# Shaping a minibinder against a fructose-specific IIA component

The target is the fructose-specific IIA component of the phosphotransferase system of Sporanaerobacter acetigenes, a system that bacteria use to import and phosphorylate sugars.

Target sequence: MDIISKDHIFLDEDLKTRDSVIEFIAKNAEQLGISDDSEETEKDLWERENSFATSIDSILAIPHAKSESIKVASILMITTKEIIPWGDAKVDLIISLLIPKENKDNLHLTLLSKLSAKLMDDDFVRFLKTEKNKEEICKVILKTISAKEN

The site includes a helical stretch from His108 to Asp122, the neighboring Arg48, a loop containing Phe52 and Ile56, and the strand residues His64 and Lys66. The binder, 92 residues long, meets it mainly with its second and third helices.

Starting binder: MTKEEKLEKYLKALKEILEKNVDNEKAKEALKSAINAIEFFHKKGELKRAEGFLDLLKLIYNEEGIVIPPEKMEEVEELFDKIEKLIKELEQ

The two are predicted to dock like this:
Amino acid sequence: MDIISKDHIFLDEDLKTRDSVIEFIAKNAEQLGISDDSEETEKDLWERENSFATSIDSILAIPHAKSESIKVASILMITTKEIIPWGDAKVDLIISLLIPKENKDNLHLTLLSKLSAKLMDDDFVRFLKTEKNKEEICKVILKTISAKEN
Amino acid sequence: MTKEEKLEKYLKALKEILEKNVDNEKAKEALKSAINAIEFFHKKGELKRAEGFLDLLKLIYNEEGIVIPPEKMEEVEELFDKIEKLIKELEQ
């Protein structure tokens, strides 16, 4: 099962708050079969978010969780119609990392490392915020998380 | 020593402490990537972006799977505070 597919990409969503985005992530994770309990997924996303808000500059937010409710490691990407508040930042790009609890490989750290390396690239960030072809977005994200680090 | 030179010194010290004291290789890679981003944007004079990557560094540092001796945690967090203060002062 692919960690990201076209069905994981949500463009120009009319979501106005962090609360609504986190709820949206949890609901869609259940509908896609990634999660078997959207309420537990939402709770676990909030537990991580409340520890330290997941916004990075005003570039994006990375709400993420390791959860018993998550059955398949997955990435969701959301862009919003309007810039929304996220902790002390304002963002319109959200990349969510949903990781099964039993994952022993520290996949969340690997994904964060690979994403943080690409977030230095303004062309990459602009591409994610403006590209409308979901299949092209999937290709680029898959390439980013599959790249070998040196 | 200038504020820029102090910032570079603290970033180097932070990188060294984490390299020596974090035992998970994936954790080391994630932390180093965030520190490199802070250095990169500091050198470009884009201090607001450097501050954003300090937030990423703190986010990674607080992730499950990061294990470091308790006495080194205090040193790391003190460096976070010093780095943040310098970035904010340089932004003025």
């Amino acid at each position: 099962m692919d960690i990201i597919s076209k069905d994981h990409i949500f463009l120009d969503e009319d979501l106005k708050t962090r609360d609504s985005v986190i709820e949206f992530i949890a609901k869609n994770a259940e509908q896609l079969g990634i999660s078997d309990d959207s309420e537990e997924t939402e709770k676990d996303l909030w537990e991580r978010e409340n520890s330290f808000a997941t916004s990075i500059d005003s570039i994006l937010a990375i709400p993420h969780a390791k959860s018993e409710s998550i059955k398949v490691a997955s990435i969701l990407m959301i862009t919003t119609k309007e810039i929304i508040p996220w902790g002390d930042a304002k963002v319109d790009l959200i990349i969510s990392l949903l990781i099964p609890k039993e994952n022993k490989d520290n996949l969340h750290l690997t994904l964060l490392s690979k994403l943080s390396a690409k977030l230095m690239d303004d062309d990459f960030v602009r591409f994610l915020k403006t590209e409308k072809n979901k299949e092209e977005i999937c290709k680029v994200i898959l390439k980013t998380i599959s790249a070998k680090e040196n | 020593m200038t504020k820029e030179e102090k910032l570079e010194k603290y970033l180097k010290a932070l990188k060294e402490i984490l390299e020596k004291n974090v035992d998970n290789e994936k954790a080391k890679e994630a932390l180093k990537s965030a520190i490199n981003a802070i250095e990169f944007f500091h050198k470009k004079g884009e201090l607001k972006r450097a501050e954003g990557f300090l937030d990423l560094l703190k986010l990674i540092y607080n992730e499950e799977g990061i294990v470091i001796p308790p006495e080194k945690m205090e040193e790391v967090e003190e460096l976070f505070d010093k780095i943040e203060k310098l970035i904010k002062e340089l932004e003025q």

All structures and outcomes here are computed, and none has been tested by experiment. Each variant makes changes to the parent, meaning the best binder so far, and is compared with it.

## The edges of the interface

What does E29K/F40Y/L57A/E64D do? In the binder, Glu29 grazes target Ser113, Phe40 rests on target Met120, Leu57 has no regular partner, and Glu64 makes a backbone hydrogen bond with target His108. Predicted binding is essentially unchanged, so the parent stays. Tyr40 and Asp64 preserve the old contacts, probably because they resemble the residues they replace, while Lys29 lies against target Glu149.

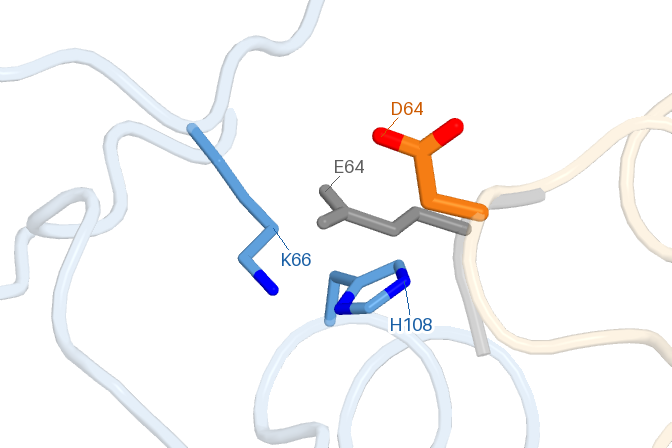
E64D beside target Lys66 and His108, with the old side chain gray, the new one orange and target residues blue. Here and below, any dashes link polar atoms that lie close in one sampled model; the text goes by what most predictions agree on, which may be fewer bonds.

How does K26A/A30I/R49K/E63D fare? Binder Lys26 hydrogen-bonds to the backbone of target Asp105, and Ala30 sits on target Ser113. Binder Arg49 and Glu63 form salt bridges with target Asp122 and Arg48, respectively, and Glu63 also hydrogen-bonds to target His64. Predicted affinity holds about level, and the parent is retained. Ala26 loses contact, but Ile30 reaches target Leu109, Lys49 keeps its bridge, and Asp63 bonds to target His64 and His108. Gains and losses may cancel.

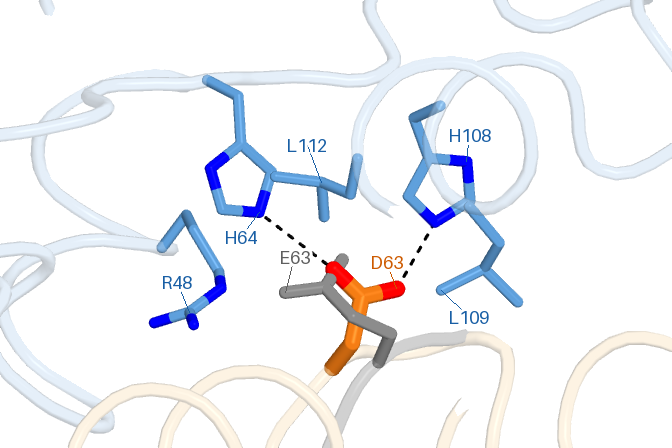
E63D with target Arg48, His64, His108, Leu109 and Leu112.

What follows from D55N/L56F? Binder Asp55 brushes target Phe52 and Ser55, while Leu56 lies against target Ile56 and Ser116. The variant is predicted to bind better and becomes the parent. Phe56 adds contacts with target Ile62 and Leu112, and Asn55 only skims target Phe52. The ring plausibly covers more nonpolar surface, though removing the neighboring charge could also contribute.

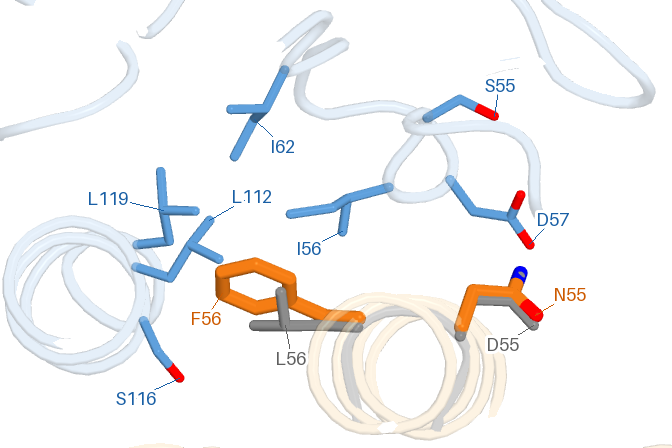
L56F and D55N with target Ser55, Ile56, Asp57, Ile62, Leu112, Ser116 and Leu119.

What happens with K26E alone? Binder Lys26 leans on target Asp105 and bonds to its backbone. The calculation shows no clear preference, and the parent stands. Glu26 settles against target Asn106 instead. Since reversing the charge matters so little, the lysine's hydrogen bond is probably dispensable.

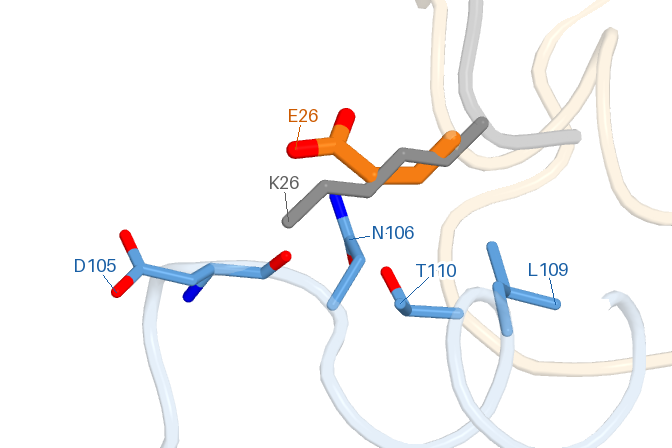
K26E near target Asp105, Asn106, Leu109 and Thr110.

And K26H/A27V/S33M/E51K? Besides Lys26's bond to target Asp105, binder Ala27 grazes target Leu109 and Ser33 hydrogen-bonds to target Ser116, while Glu51 has no lasting contact. This variant comes out behind in the prediction and is dropped. Val27 and Met33 press against their predecessors' partners, His26 only brushes target Thr110, and binder Phe56 leaves target Ile62. Losing the serine's bond or adding bulk may be responsible, but no change is isolated.

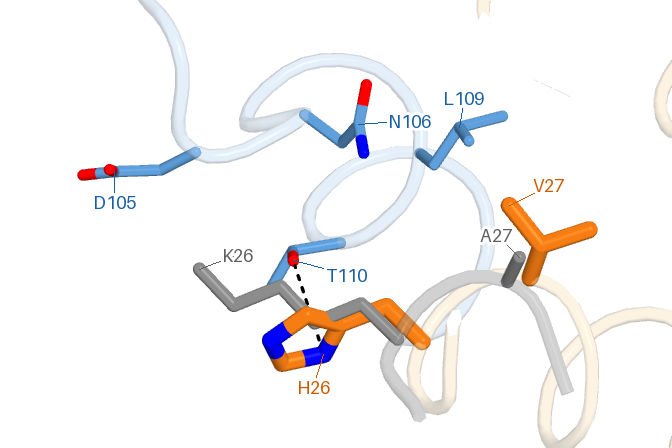
K26H and A27V near target Asp105, Asn106, Leu109 and Thr110.

## Around target Phe52 and Met120

What is the effect of L59G? Binder Leu59 makes a backbone hydrogen bond with target Arg48 and nestles among target Phe52, Thr54, His64 and Leu112. Predicted affinity rises sharply, and this becomes the parent. Gly59 has only slight contact with target Arg48 and Phe52, but binder Ser33, Phe41 and Lys48 gain contacts with target Ser113, Ile59 and Asp57, respectively. Some others disappear, including binder Arg49's salt bridge. Glycine usually costs helix stability, yet removing this side chain may let the whole binder seat more comfortably.

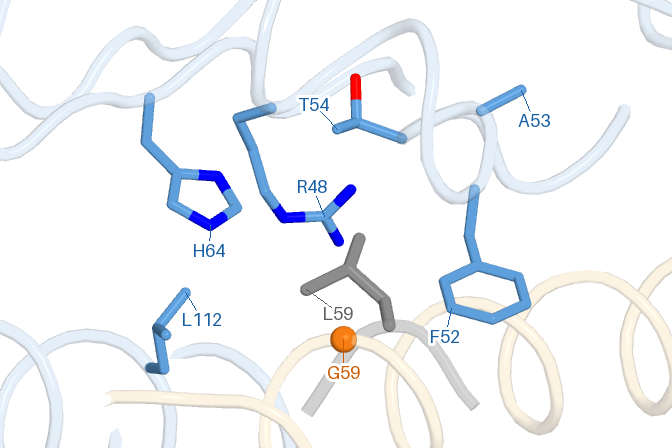
L59G with target Arg48, Phe52, Ala53, Thr54, His64 and Leu112.

Where does A30I/F41A/N55S/E63V lead? Binder Ala30 touches target Leu109 and Ser113, Phe41 covers target Ile59 and Met120, Asn55 meets target Phe52, and Glu63 skims target Arg48 and His64. The variant is strongly disfavored by the calculation and discarded. The model finds no reliable placement for it, so its contacts cannot be read. Losing the Phe41 ring or the Glu63 charge could hurt, but both explanations are guesses.

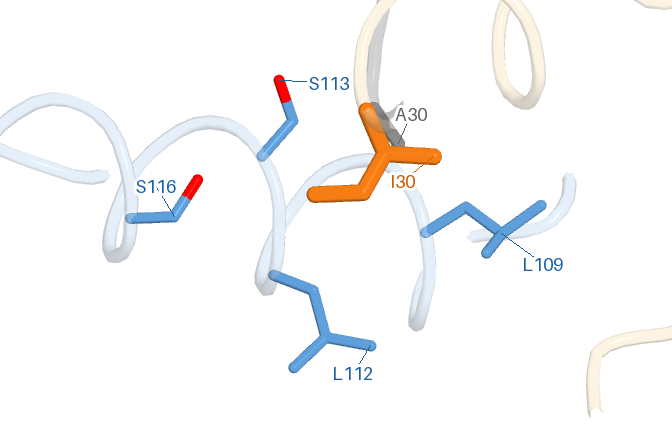
A30I with target Leu109, Leu112, Ser113 and Ser116.

What about N24K/F40D? Binder Asn24, in a loop, lightly touches target Asn106, and Phe40 lies on target Met120. Predicted binding is greatly reduced, leaving the parent in place. Lys24 stays as marginal as the asparagine, while Asp40 hardly reaches the methionine. The likelier cause is trading a ring for a short acid beside nonpolar surface, with target Asp122 also nearby.

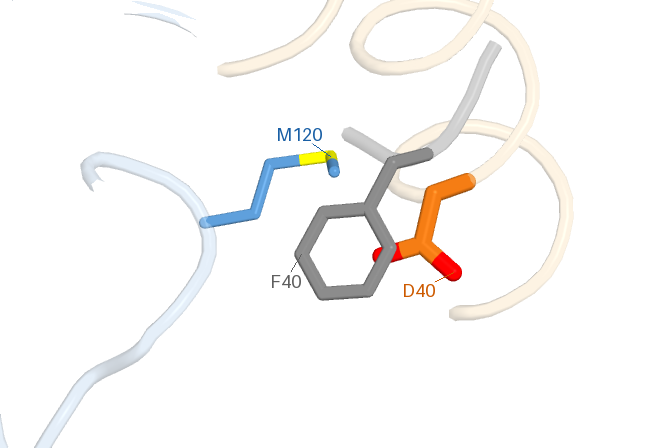
F40D beside target Met120.

How does A37L/K58E compare? Binder Ala37 sits against target Met120, and Lys58 against target Phe52. The pair is predicted to bind much worse and is set aside. Leu37 adds target Ser116 and Glu58 stays on Phe52, but the contacts binder Ser33, Phe41 and Lys48 gained with L59G vanish. Leucine may prop the helices apart, or an acid may suit the aromatic ring less well than lysine does.

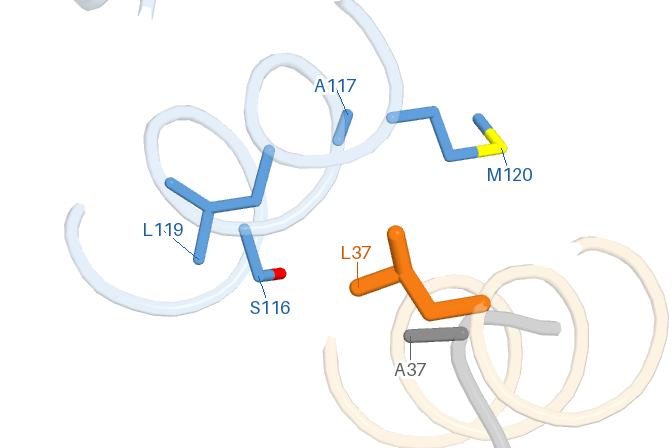
A37L with target Ser116, Ala117, Leu119 and Met120.

What comes of K26E/F40H/F56L/N62V? Binder Lys26 contacts target Asp105, Asn106 and Leu109, and Phe40 rests on target Met120. Binder Phe56 meets target Ile62 and Leu112, while Asn62 grazes target Phe52. Predicted binding is improved, and all four changes pass into the new parent. Val62 now packs against Phe52, His40 keeps Met120, Glu26 keeps Asn106 and Leu109, and Leu56 makes only light contacts. Binder Glu63 gains a hydrogen bond to target Ser51. Valine is a natural neighbor for an aromatic ring, but its share of the gain is unknown.

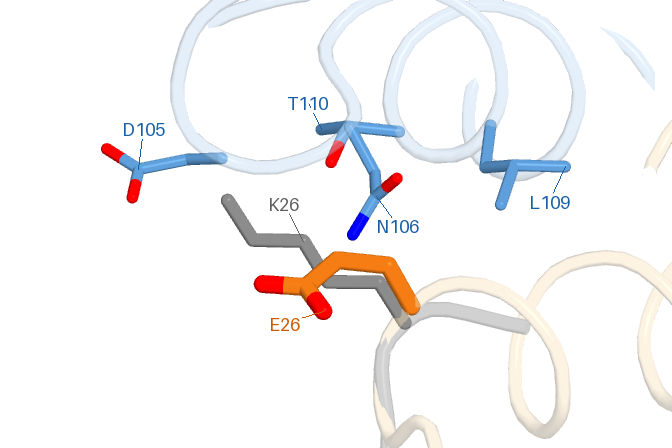
K26E with target Asp105, Asn106, Leu109 and Thr110.

## The polar patch and the target helix

What does A34I/N55S/E63Q/E64K bring? Binder Ala34 brushes target Ser116, and Asn55 brushes target Arg48, Phe52 and Ala53. Binder Glu63 touches target Arg48 and bonds to Ser51, while Glu64 forms a salt bridge with target Lys66 and a hydrogen bond with His108. Predicted affinity falls steeply, and the parent remains. Gln63 loses the serine bond and Lys64 has no stable partner. Removing both acids and adding a positive charge probably suits this basic patch poorly, though Ile34's bulk may matter too.

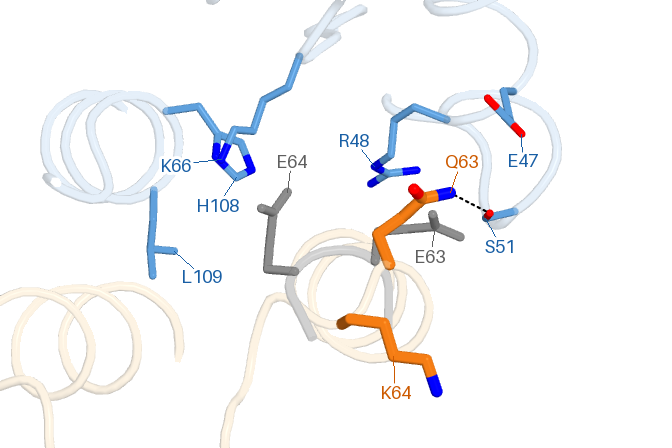
E63Q and E64K with target Glu47, Arg48, Ser51, Lys66, His108 and Leu109.

How does E29N/G59K/E63G/E64A turn out? Binder Glu29 makes a backbone hydrogen bond with target Ser113, Gly59 skims target Arg48 and Phe52, and the two acids engage target Ser51, Lys66 and His108. The variant comes out far behind in the prediction and is not kept. Asn29 preserves its bond and Lys59 bonds to the backbone of target Phe52, but binder Val62 leaves that ring. Gly63 loses contact and Ala64 retains only target Leu109. Refilling position 59 and removing the acids are both plausible costs.

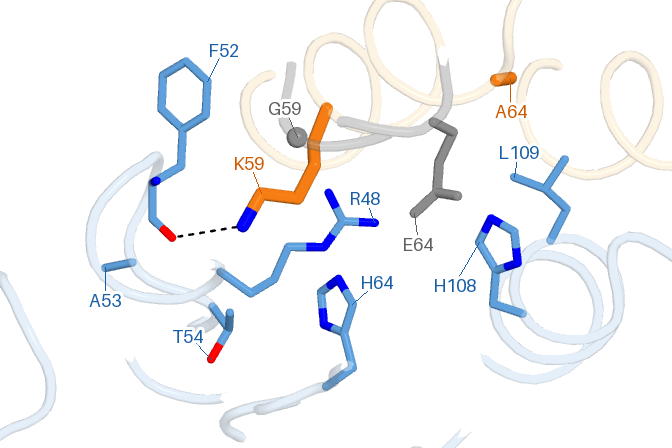
G59K and E64A with target Arg48, Phe52, Ala53, Thr54, His64, His108 and Leu109.

What results from E29S/A37R? Binder Glu29 has its backbone bond with target Ser113, and Ala37 touches target Met120. The calculation heavily disfavors the pair, so the parent carries on. Ser29 still bonds to Ser113 and Arg37 spreads over target Ser116, Ala117 and Met120, but binder Ala30 and Ser33 lose Ser113. As with leucine, a large residue at 37 may push the helix out of place, although neither was tried alone.

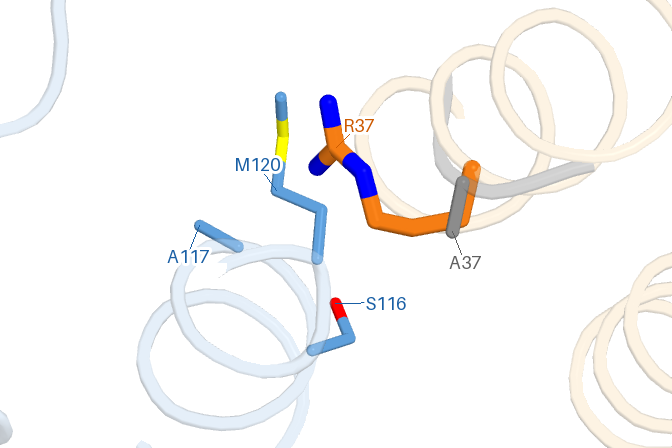
A37R with target Ser116, Ala117 and Met120.

What does N55S do by itself? Binder Asn55 has glancing contacts with target Arg48, Phe52 and Ala53. Predicted binding is about the same, and the parent keeps asparagine. Ser55 adds a hydrogen bond to the backbone of target Ala53, to no evident benefit. This suggests that the earlier variants containing N55S suffered from their other changes.

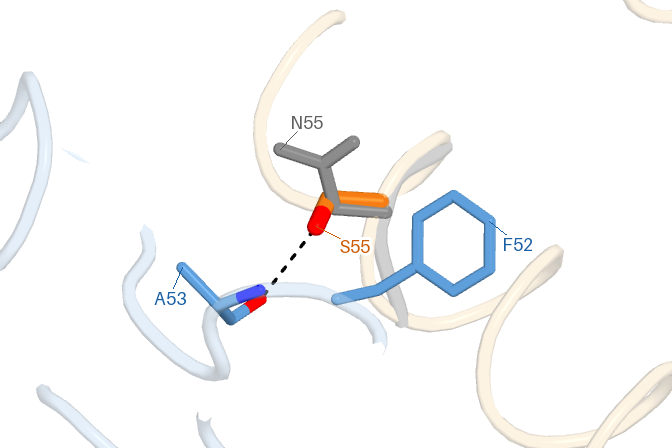
N55S beside target Phe52 and Ala53.

And H40E/L56M? Binder His40 rests on target Met120, while Leu56 lightly touches target Arg48, Ile62, His64, Leu112 and Ser116. This variant is predicted to bind far worse and is dropped. Glu40 still meets Met120, and Met56 only brushes Arg48 and Ile62. Binder Lys44 loses its salt bridge to target Asp122, and binder Ile60 leaves target Leu112. The result echoes F40D and suggests an acid is unwelcome near Asp122, though Met56 may contribute.

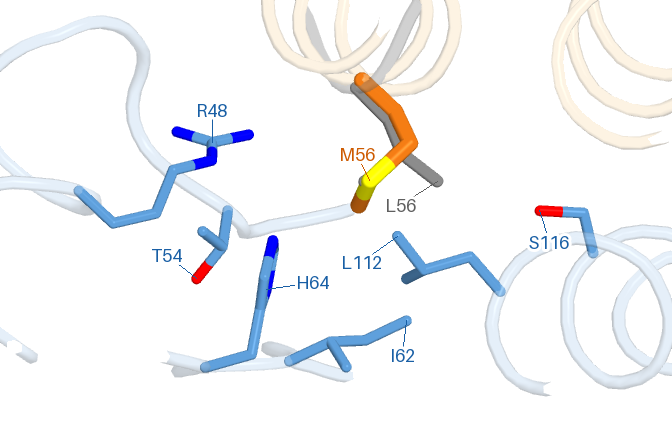
L56M with target Arg48, Thr54, Ile62, His64, Leu112 and Ser116.

How does A34S/F53Y perform? Binder Ala34 grazes target Ser116, and Phe53 fits against target Ile56, Ser116 and Leu119. Predicted affinity drops markedly, so neither change is kept. Ser34 has no consistent contact, and Tyr53 bonds to the backbone of Ser116 but gives up Leu119. Binder residues 29, 30 and 33 lose contacts with target Ser113. The added hydroxyls may disturb a close, largely nonpolar fit.

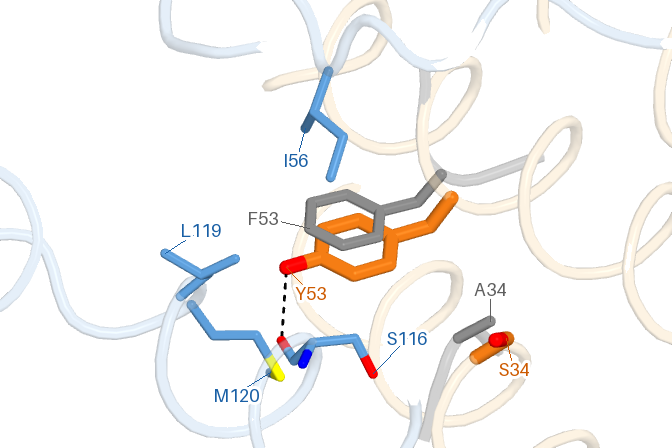
F53Y and A34S with target Ile56, Ser116, Leu119 and Met120.

## Near target Asn106 and Arg48

What happens with E26R/E64A? Binder Glu26 lies against target Asn106 and Leu109, while Glu64 pairs with target Lys66 and bonds to His108. The variant comes out roughly even in the prediction, and the parent stays. Arg26 bonds to target Thr110 and the Asp105 backbone, and Ala64 touches only Leu109. Binder Glu63 swaps target Ser51 for a salt bridge with Arg48 and a bond to His64, which may offset the missing acid.

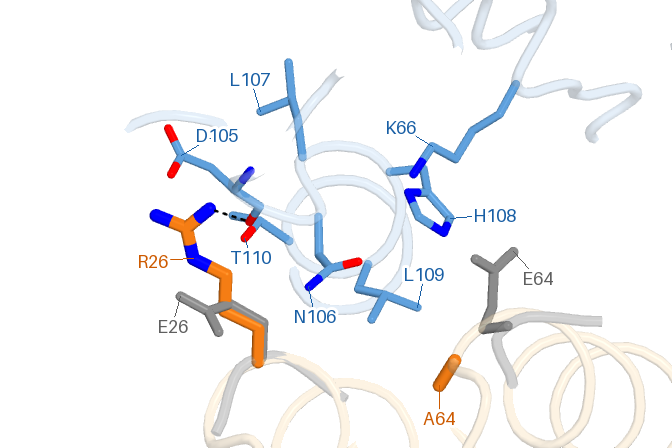
E26R and E64A with target Lys66, Asp105, Asn106, Leu107, His108, Leu109 and Thr110.

What about E26F/E63D? Binder Glu26 touches target Asn106 and Leu109, and Glu63 touches target Arg48 and bonds to Ser51. Predicted affinity hardly moves, and the parent is retained. Phe26 keeps the same partners, while Asp63 holds the serine bond and forms a salt bridge with Arg48. Either acid seems able to serve at 63.

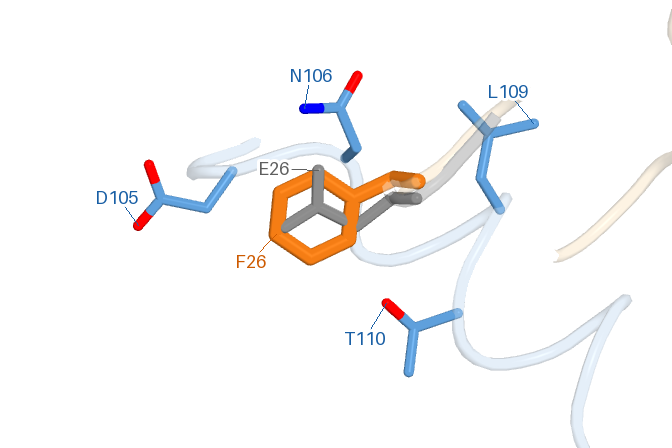
E26F with target Asp105, Asn106, Leu109 and Thr110.

## The design and its site

The best design carries K26E/F40H/D55N/L59G/N62V, with position 56 back at leucine, and is predicted to bind far better than the start, with a confidently modelled interface.

Final binder: MTKEEKLEKYLKALKEILEKNVDNEEAKEALKSAINAIEHFHKKGELKRAEGFLNLLKGIYVEEGIVIPPEKMEEVEELFDKIEKLIKELEQ

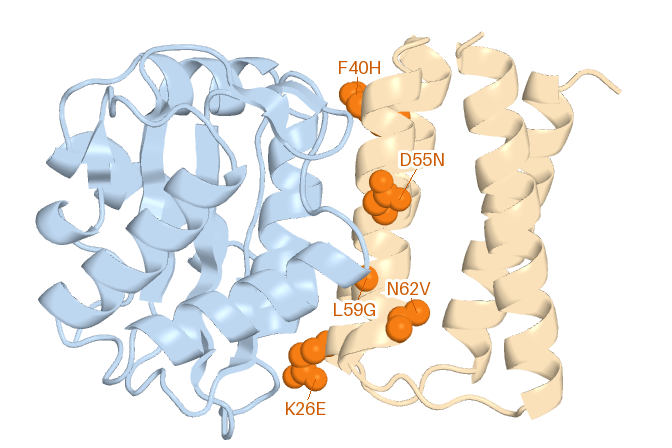
The final complex, with the target pale blue, the binder pale orange and side chains that differ from the start as orange spheres.

The predictions favor a binder that lies close to this target. Glycine at binder position 59, facing target Arg48 and Phe52, is the only gain traced to a single change. Small residues at binder positions 33, 34 and 37 appear to suit the helix from target Ser113 to Met120. Binder Phe41, Phe53 and Ile60 cover target Met120, Leu119 and Leu112, respectively, while binder Lys58 and Val62 meet target Phe52.

At binder position 40, the calculation accepts phenylalanine, tyrosine or histidine against target Met120. It also appears to favor an acid at binder position 63, near target Arg48 and Ser51, whereas binder Glu64 can give way to alanine when Glu63 remains. Binder position 26 tolerates widely different side chains.

The predictions argue against acids at binder position 40, bulk at 37 or 59, tyrosine at 53 and losing the acid at 63, although most of these warnings rest on variants with several changes.